Minibinder variants against the THUMP domain of methyltransferase K/L

The target was the THUMP domain of ribosomal RNA large subunit methyltransferase K/L from Legionella pneumophila.

Target sequence: VIYNLCLWSRLANRIQLILFSGHAAKEQAVHQLCTDFHWQTVFTHDKTIAIEFHGASEQIRNTMFGAQIVKDGIVDHFRRLNGSRPSVDKEKPQILIHAHLKNDILTVSFDL

Starting binder sequence: HNPPMYVKITLPPGYSRNFHRAIRLTEKWAKYFIQWKRTGDRKYLIRTRRFARKIGRAEKKLPKREKRELRRILRIIYRILSAL

Backbone model:
């Protein structure tokens, strides 16, 4: 007999493409990492996005603020690339970007 | 400058030790596949093929349900990485 023991017993495998990581103690560093990454190699600017930001640092204590910095870096990248930007859809994004800040290391990933 | 990409696979509890080994081999395979796609350097293609063979050998040790799940995981990863 198999017991259904809690929420995690219903979790599927999680397959992540880790896009980049780097030292990011402060806002400017987070933005720089995000604006430098070549987002167009993983999605086109016509896609809708949302950012899920987890963790904190001394200067980034609010996850909504962190998510905003990451989003701004993505948008700035596309604007420089071709004058475009992806739209944000917090409810039903086509692309969900995960950003995790721990011990001043930002790790950004995309679920497959 | 593009930082290196890689695939990370997180599993819920309940999979065999042999399945965990197959998944770690799959992560290495994906690492070299990404490097091959981004550089065109044949040394990464050779390593990709070497790990593909290791995955095949590891698959033989798995029960039927885990073989099916490994194939599903490989299909998902291959589809995304081929488009790089």
């Amino acid at each position: 007999v198999i017991y259904n023991l809690c929420l995690w017993s219903r979790l599927a495998n999680r397959i992540q493409l880790i896009l980049f990581s780097g030292h990011a103690a402060k806002e400017q560093a987070v933005h720089q990492l995000c604006t430098d990454f070549h987002w167009q190699t993983v999605f086109t600017h016509d896609k809708t996005i949302a950012i899920e930001f987890h963790g904190a640092s001394e200067q980034i204590r609010n996850t909504m603020f962190g998510a905003q910095i990451v989003k701004d870096g993505i948008v700035d990248h596309f604007r420089r690339l071709n004058g475009s930007r992806p739209s944000v859809d917090k409810e039903k994004p086509q692309i969900l970007i995960h950003a995790h800040l721990k011990n001043d290391i930002l790790t950004v990933s995309f679920d497959l | 400058h593009n930082p290196p990409m890689y695939v990370k696979i997180t599993l819920p509890p309940g999979y065999s030790r042999n399945f965990h080994r197959a998944i770690r081999l799959t992560e290495k395979w994906a690492k070299y596949f990404i490097q091959w796609k981004r550089t065109g350097d044949r040394k990464y293609l050779i390593r990709t093929r070497r790990f593909a063979r290791k995955i095949g050998r590891a698959e033989k040790k798995l029960p039927k349900r885990e073989k099916r799940e490994l194939r599903r995981i490989l299909r998902i990863i291959y589809r995304i990485l081929s488009a790089l």

All structures and binding outcomes below were computed, and none was measured.

1. Swapping in N2P and P13S left predicted binding about level with the starting design, which remained the reference, the best design so far. Neither binder loop residue had made a steady contact. Afterwards P2 grazed target S21, S13 stayed free, and binder Y15 gained packing against target N13, all to little net effect.

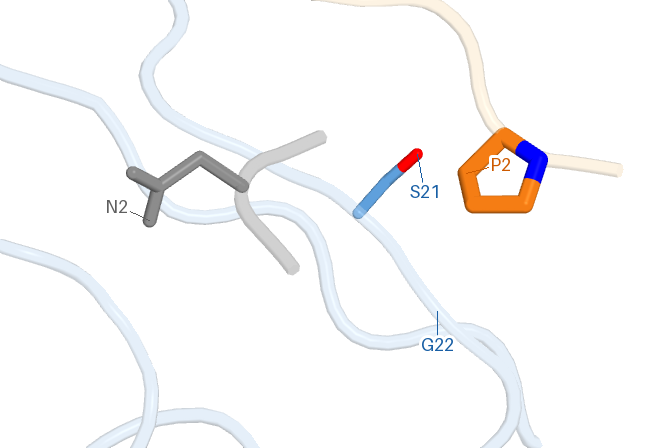
N2P near target S21 and G22, with the old binder laid onto the new pose, the old side chain gray, the new one orange and target residues blue. These views use one predicted model apiece and draw its polar contacts as dashes; only those that persist from model to model count as bonds in the text.

2. Versus the reference, M5P was predicted to bind worse and was dropped. Binder M5, in a loop, had rested against target L17, L19 and F37, whereas proline reached only L19 and F37. Its short ring probably covered this hydrophobic patch less well than a long, flexible methionine, and may also have constrained the backbone.

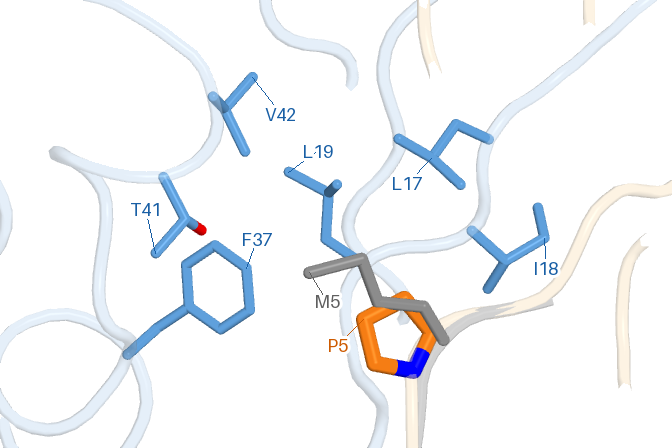
M5P with target L17, L19, F37 and neighboring residues.

3. Binding was evaluated for M5I with I77L, a pair that hurt it in the model and was not kept. Binder I5 still met target L17, L19 and F37. In binder helix 3, I77 had packed against target I15, while L77 only brushed target I15 and L112. Looser helix packing or a poorer fit of branched isoleucine in the loop could have been responsible.

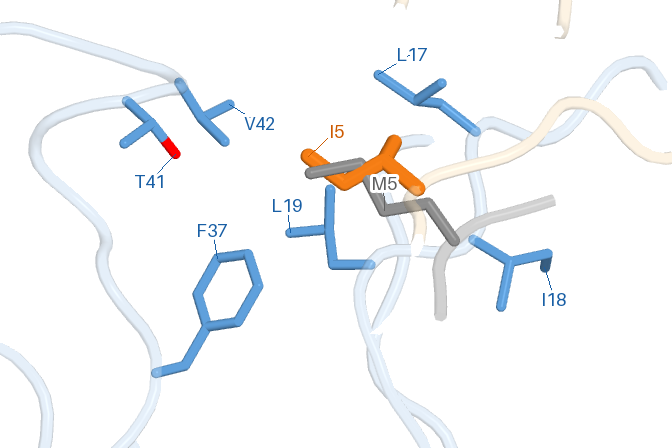
M5I beside the target patch that includes L17, L19 and F37.

4. Introducing Y6R and I9V in strand 1 gave an about equally good predicted binder, so the reference stood. Like tyrosine, binder R6 lay against target I18 and formed a backbone hydrogen bond with it. V9 preserved the packing on target I15, although binder P12 lost its contact with target N13. Arginine's long aliphatic stem and valine's branched, nonpolar side chain appeared to be adequate substitutes.

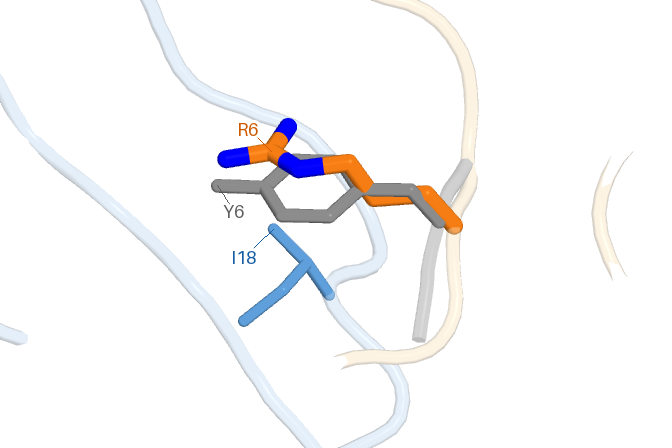
Y6R next to target I18.

5. Compared with the reference, P12G bound better in the prediction and was carried forward. The binder's loop proline had leaned on target N13, whereas glycine hydrogen-bonded to it through the backbone. Binder Y15 also gained packing against N13, but that had appeared in step 1 without a net benefit. The likelier explanation was that glycine, which is flexible and has the amide hydrogen that proline lacks, let the loop form the new bond.

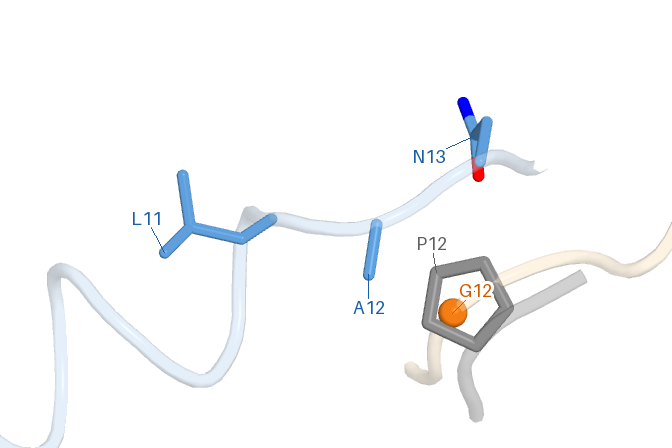
P12G with target L11, A12 and N13.

6. When Y6L and I9Q were evaluated together, predicted binding fell sharply, and both were discarded. In binder strand 1, Y6 had made packing and a backbone hydrogen bond with target I18, and I9 had lightly touched target R14 and I15. The variant could not be placed reliably, so its contacts were unknown. Polar glutamine may have suited the nonpolar surroundings less than the valine of step 4, but a cost from Y6L could not be excluded.

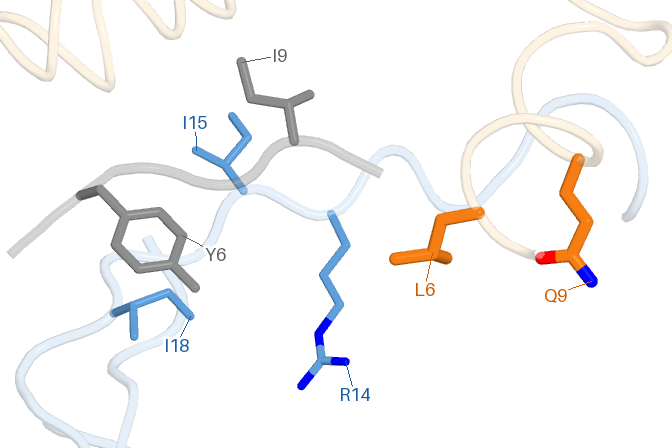
Y6L and I9Q laid onto the earlier design's pose, with target R14, I15 and I18.

7. Substituting M5L and T10D made the design a weaker predicted binder, and neither mutation was retained. Binder L5 kept target L19 but lost L17 and F37, while D10 in strand 1 preserved threonine's backbone hydrogen bond to target R14. Reduced hydrophobic coverage was a plausible cause, in line with step 2. Aspartate is generally a poor strand former and may have contributed too.

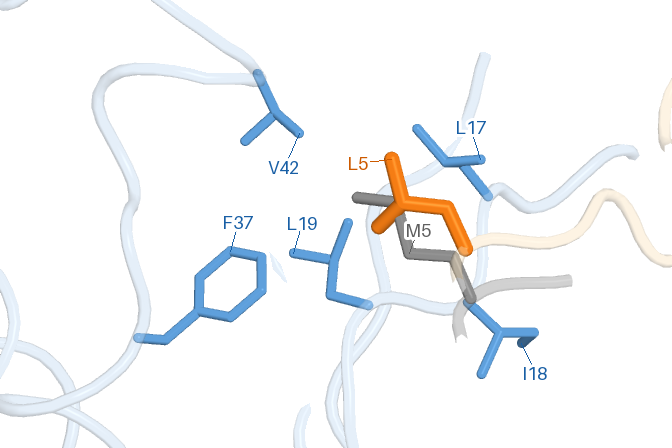
M5L with target L17, I18, L19, F37 and V42.

8. Against the reference, L84R was predicted to bind far worse and was rejected. L84, the binder's last residue, had only skimmed target T41, and the arginine variant yielded no dependable pose. So faint a contact did not explain so large a loss, though a charged side chain may have disturbed the packing at the end of the binder.

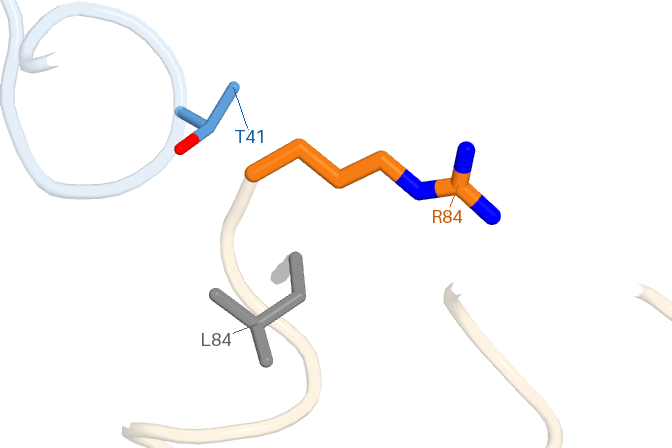
L84R laid onto the earlier design's pose, near target T41.

9. Binding was computed for R38M, which helped, and this variant became the reference. R38 in binder helix 1 had made marginal contact with target T41, and methionine made no steady target contact. The contacts did not account for the gain. Removing a positive charge at the edge of the interface was one possible reason.

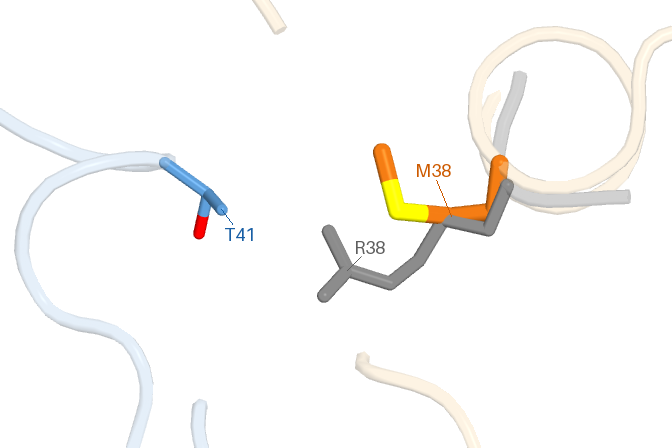
R38M near target T41.

10. Swapping in P3N and I80A produced a stronger predicted binder, and both joined the reference. Binder loop residue P3 had lacked a steady contact, while N3 lightly touched target L19 and S21. In helix 3, A80 sat against target L112 as isoleucine had. A smaller side chain may have let the helix settle more comfortably, or a freer loop may have helped, but neither mutation was tested alone.

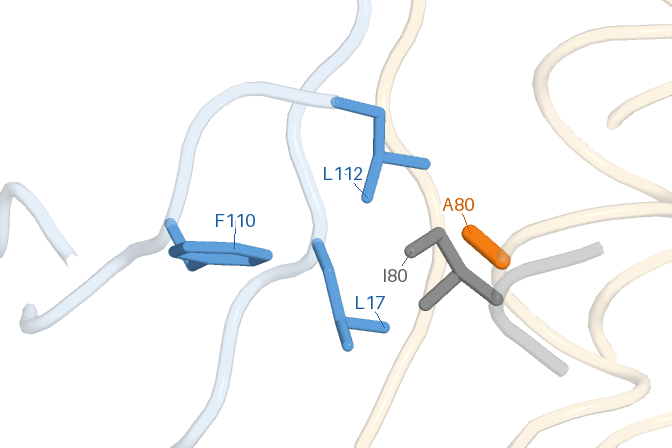
I80A with target L17, F110 and L112.

11. Relative to the reference, G56A with R79K was predicted to bind about equally well and was not adopted. These binder positions, in helices 2 and 3 respectively, had no lasting target contact before or after. That was consistent with mild changes outside the binding surface.

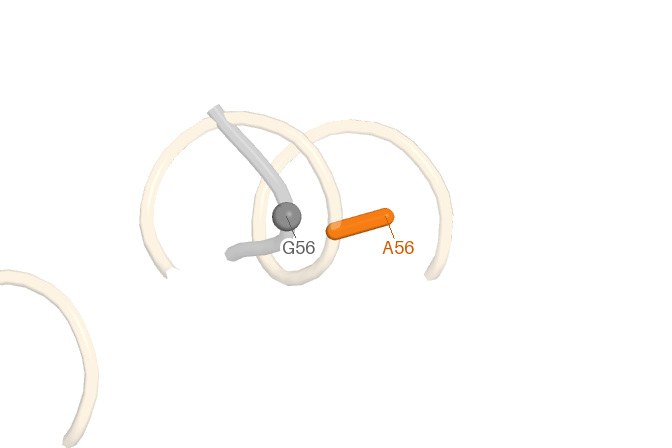
G56A, with no target residue close enough to be drawn.

12. Evaluation of I76V showed it neither helping nor hurting modelled binding, and isoleucine stayed. Both side chains reached from binder helix 3 to target I15 and L112, so the extra carbon of isoleucine seemed dispensable.

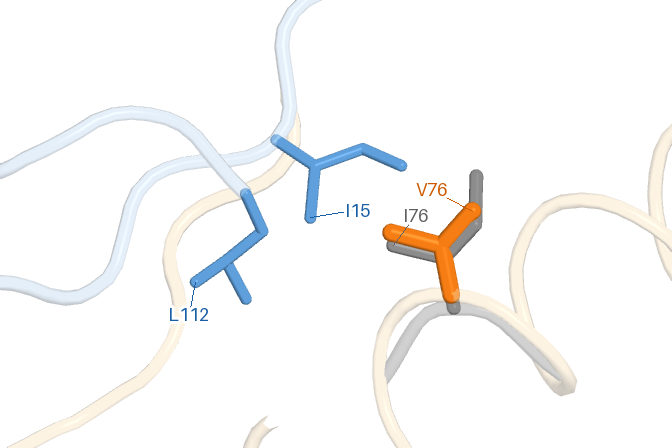
I76V with target I15 and L112.

13. Putting in P13D and I76R left expected binding about the same and the reference unchanged. Binder loop position 13 went from no steady contact to a glancing one with target W8. R76 still packed against target I15, but exchanged packing on target L112 for a hydrogen bond to its backbone. Arginine's stem may have stood in for isoleucine while its polar tip offset the lost packing.

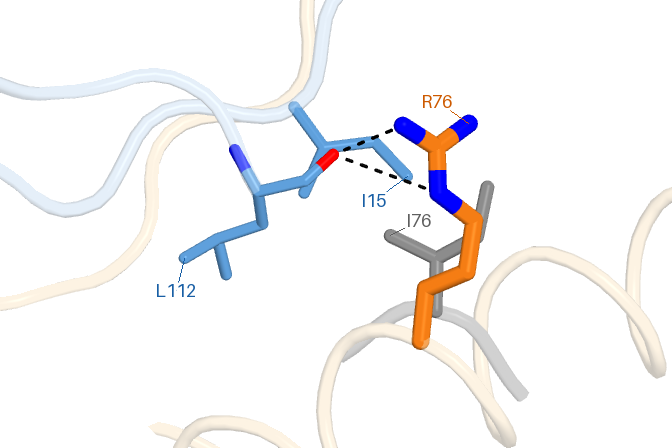
I76R with target I15 and L112.

14. Versus the reference, L11T bound about as well in the model and was not carried forward. Threonine, in binder strand 1, lay against target N13 just as leucine had. This contact with a polar residue apparently did not require a large hydrophobic side chain.

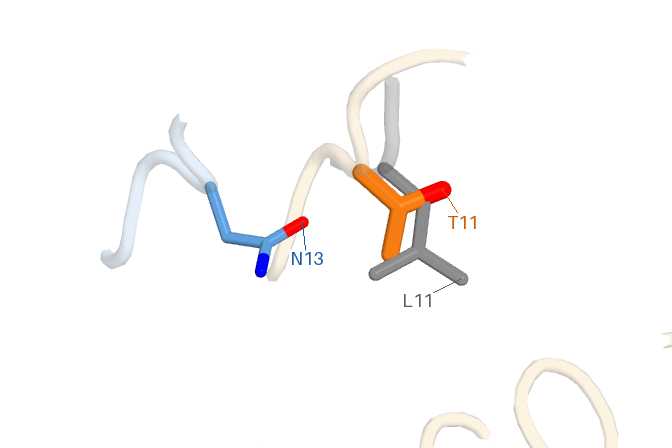
L11T beside target N13.

15. Binding was modelled for E69Q, which made no clear difference, so glutamate remained. E69 in binder helix 3 had hydrogen-bonded to target N13, whereas glutamine scarcely reached it. The charge and the bond seemed to add little, perhaps because binder G12 and Y15 already offered N13 polar partners.

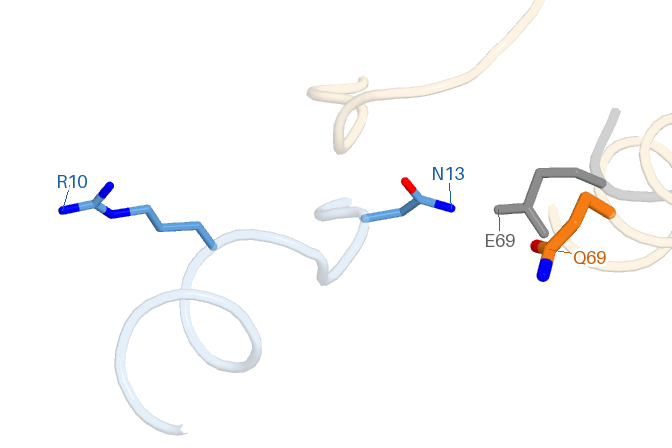
E69Q with target R10 and N13.

16. Swapping in L11I and K28R left an about equally good predicted binder, and the reference was kept. Binder I11 maintained leucine's packing against target N13, echoing the tolerance in step 14. Position 28 in binder helix 1 had no steady target contact as either lysine or arginine.

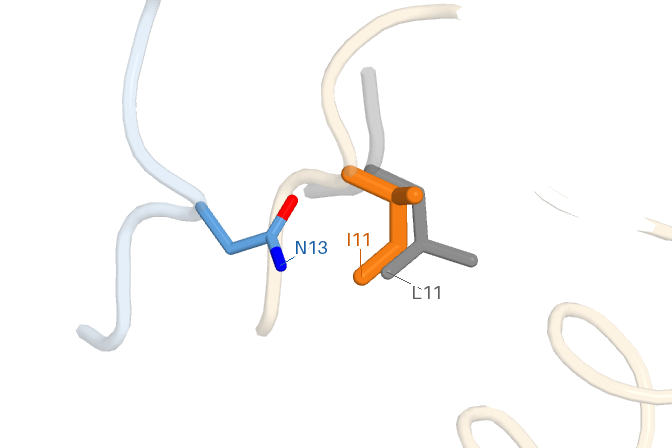
L11I beside target N13.

The best design overall was the reference set in step 10. It carried P3N, P12G, R38M and I80A, had a confidently modelled interface, and was predicted to bind far better than the start.

Final binder sequence: HNNPMYVKITLGPGYSRNFHRAIRLTEKWAKYFIQWKMTGDRKYLIRTRRFARKIGRAEKKLPKREKRELRRILRIIYRALSAL

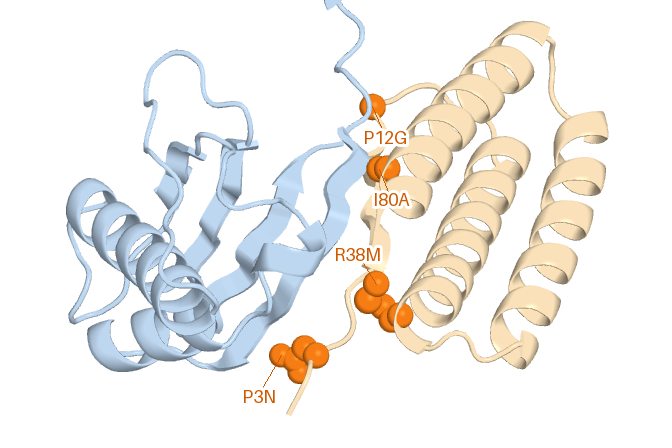
The whole final complex, with the target pale blue, the binder pale orange and the side chains that differ from the start as orange spheres.

The predictions favored a binder that paired a strand with the target, through backbone hydrogen bonds from binder Y6, K8 and T10 to target I18, Q16 and R14 respectively. Just before that strand, they favored methionine at position 5 across target L17, L19 and F37. Just after it, they favored glycine over proline at position 12, bonding to target N13 alongside binder Y15. Binder positions 11 and 69 were more forgiving.

In helix 3, the favored arrangement put nonpolar binder I73, I76 and I77 against target I15, and I76 and A80 against target L112. Position 76 also accepted valine or arginine, and position 73 was never varied. The gain with alanine at binder position 80 was seen only together with asparagine at 3, while methionine was preferred to arginine at 38 without any steady contact. The predictions argued against proline at 5 and the pairs M5I with I77L and M5L with T10D, and most strongly against Y6L with I9Q and against arginine at the binder's final position.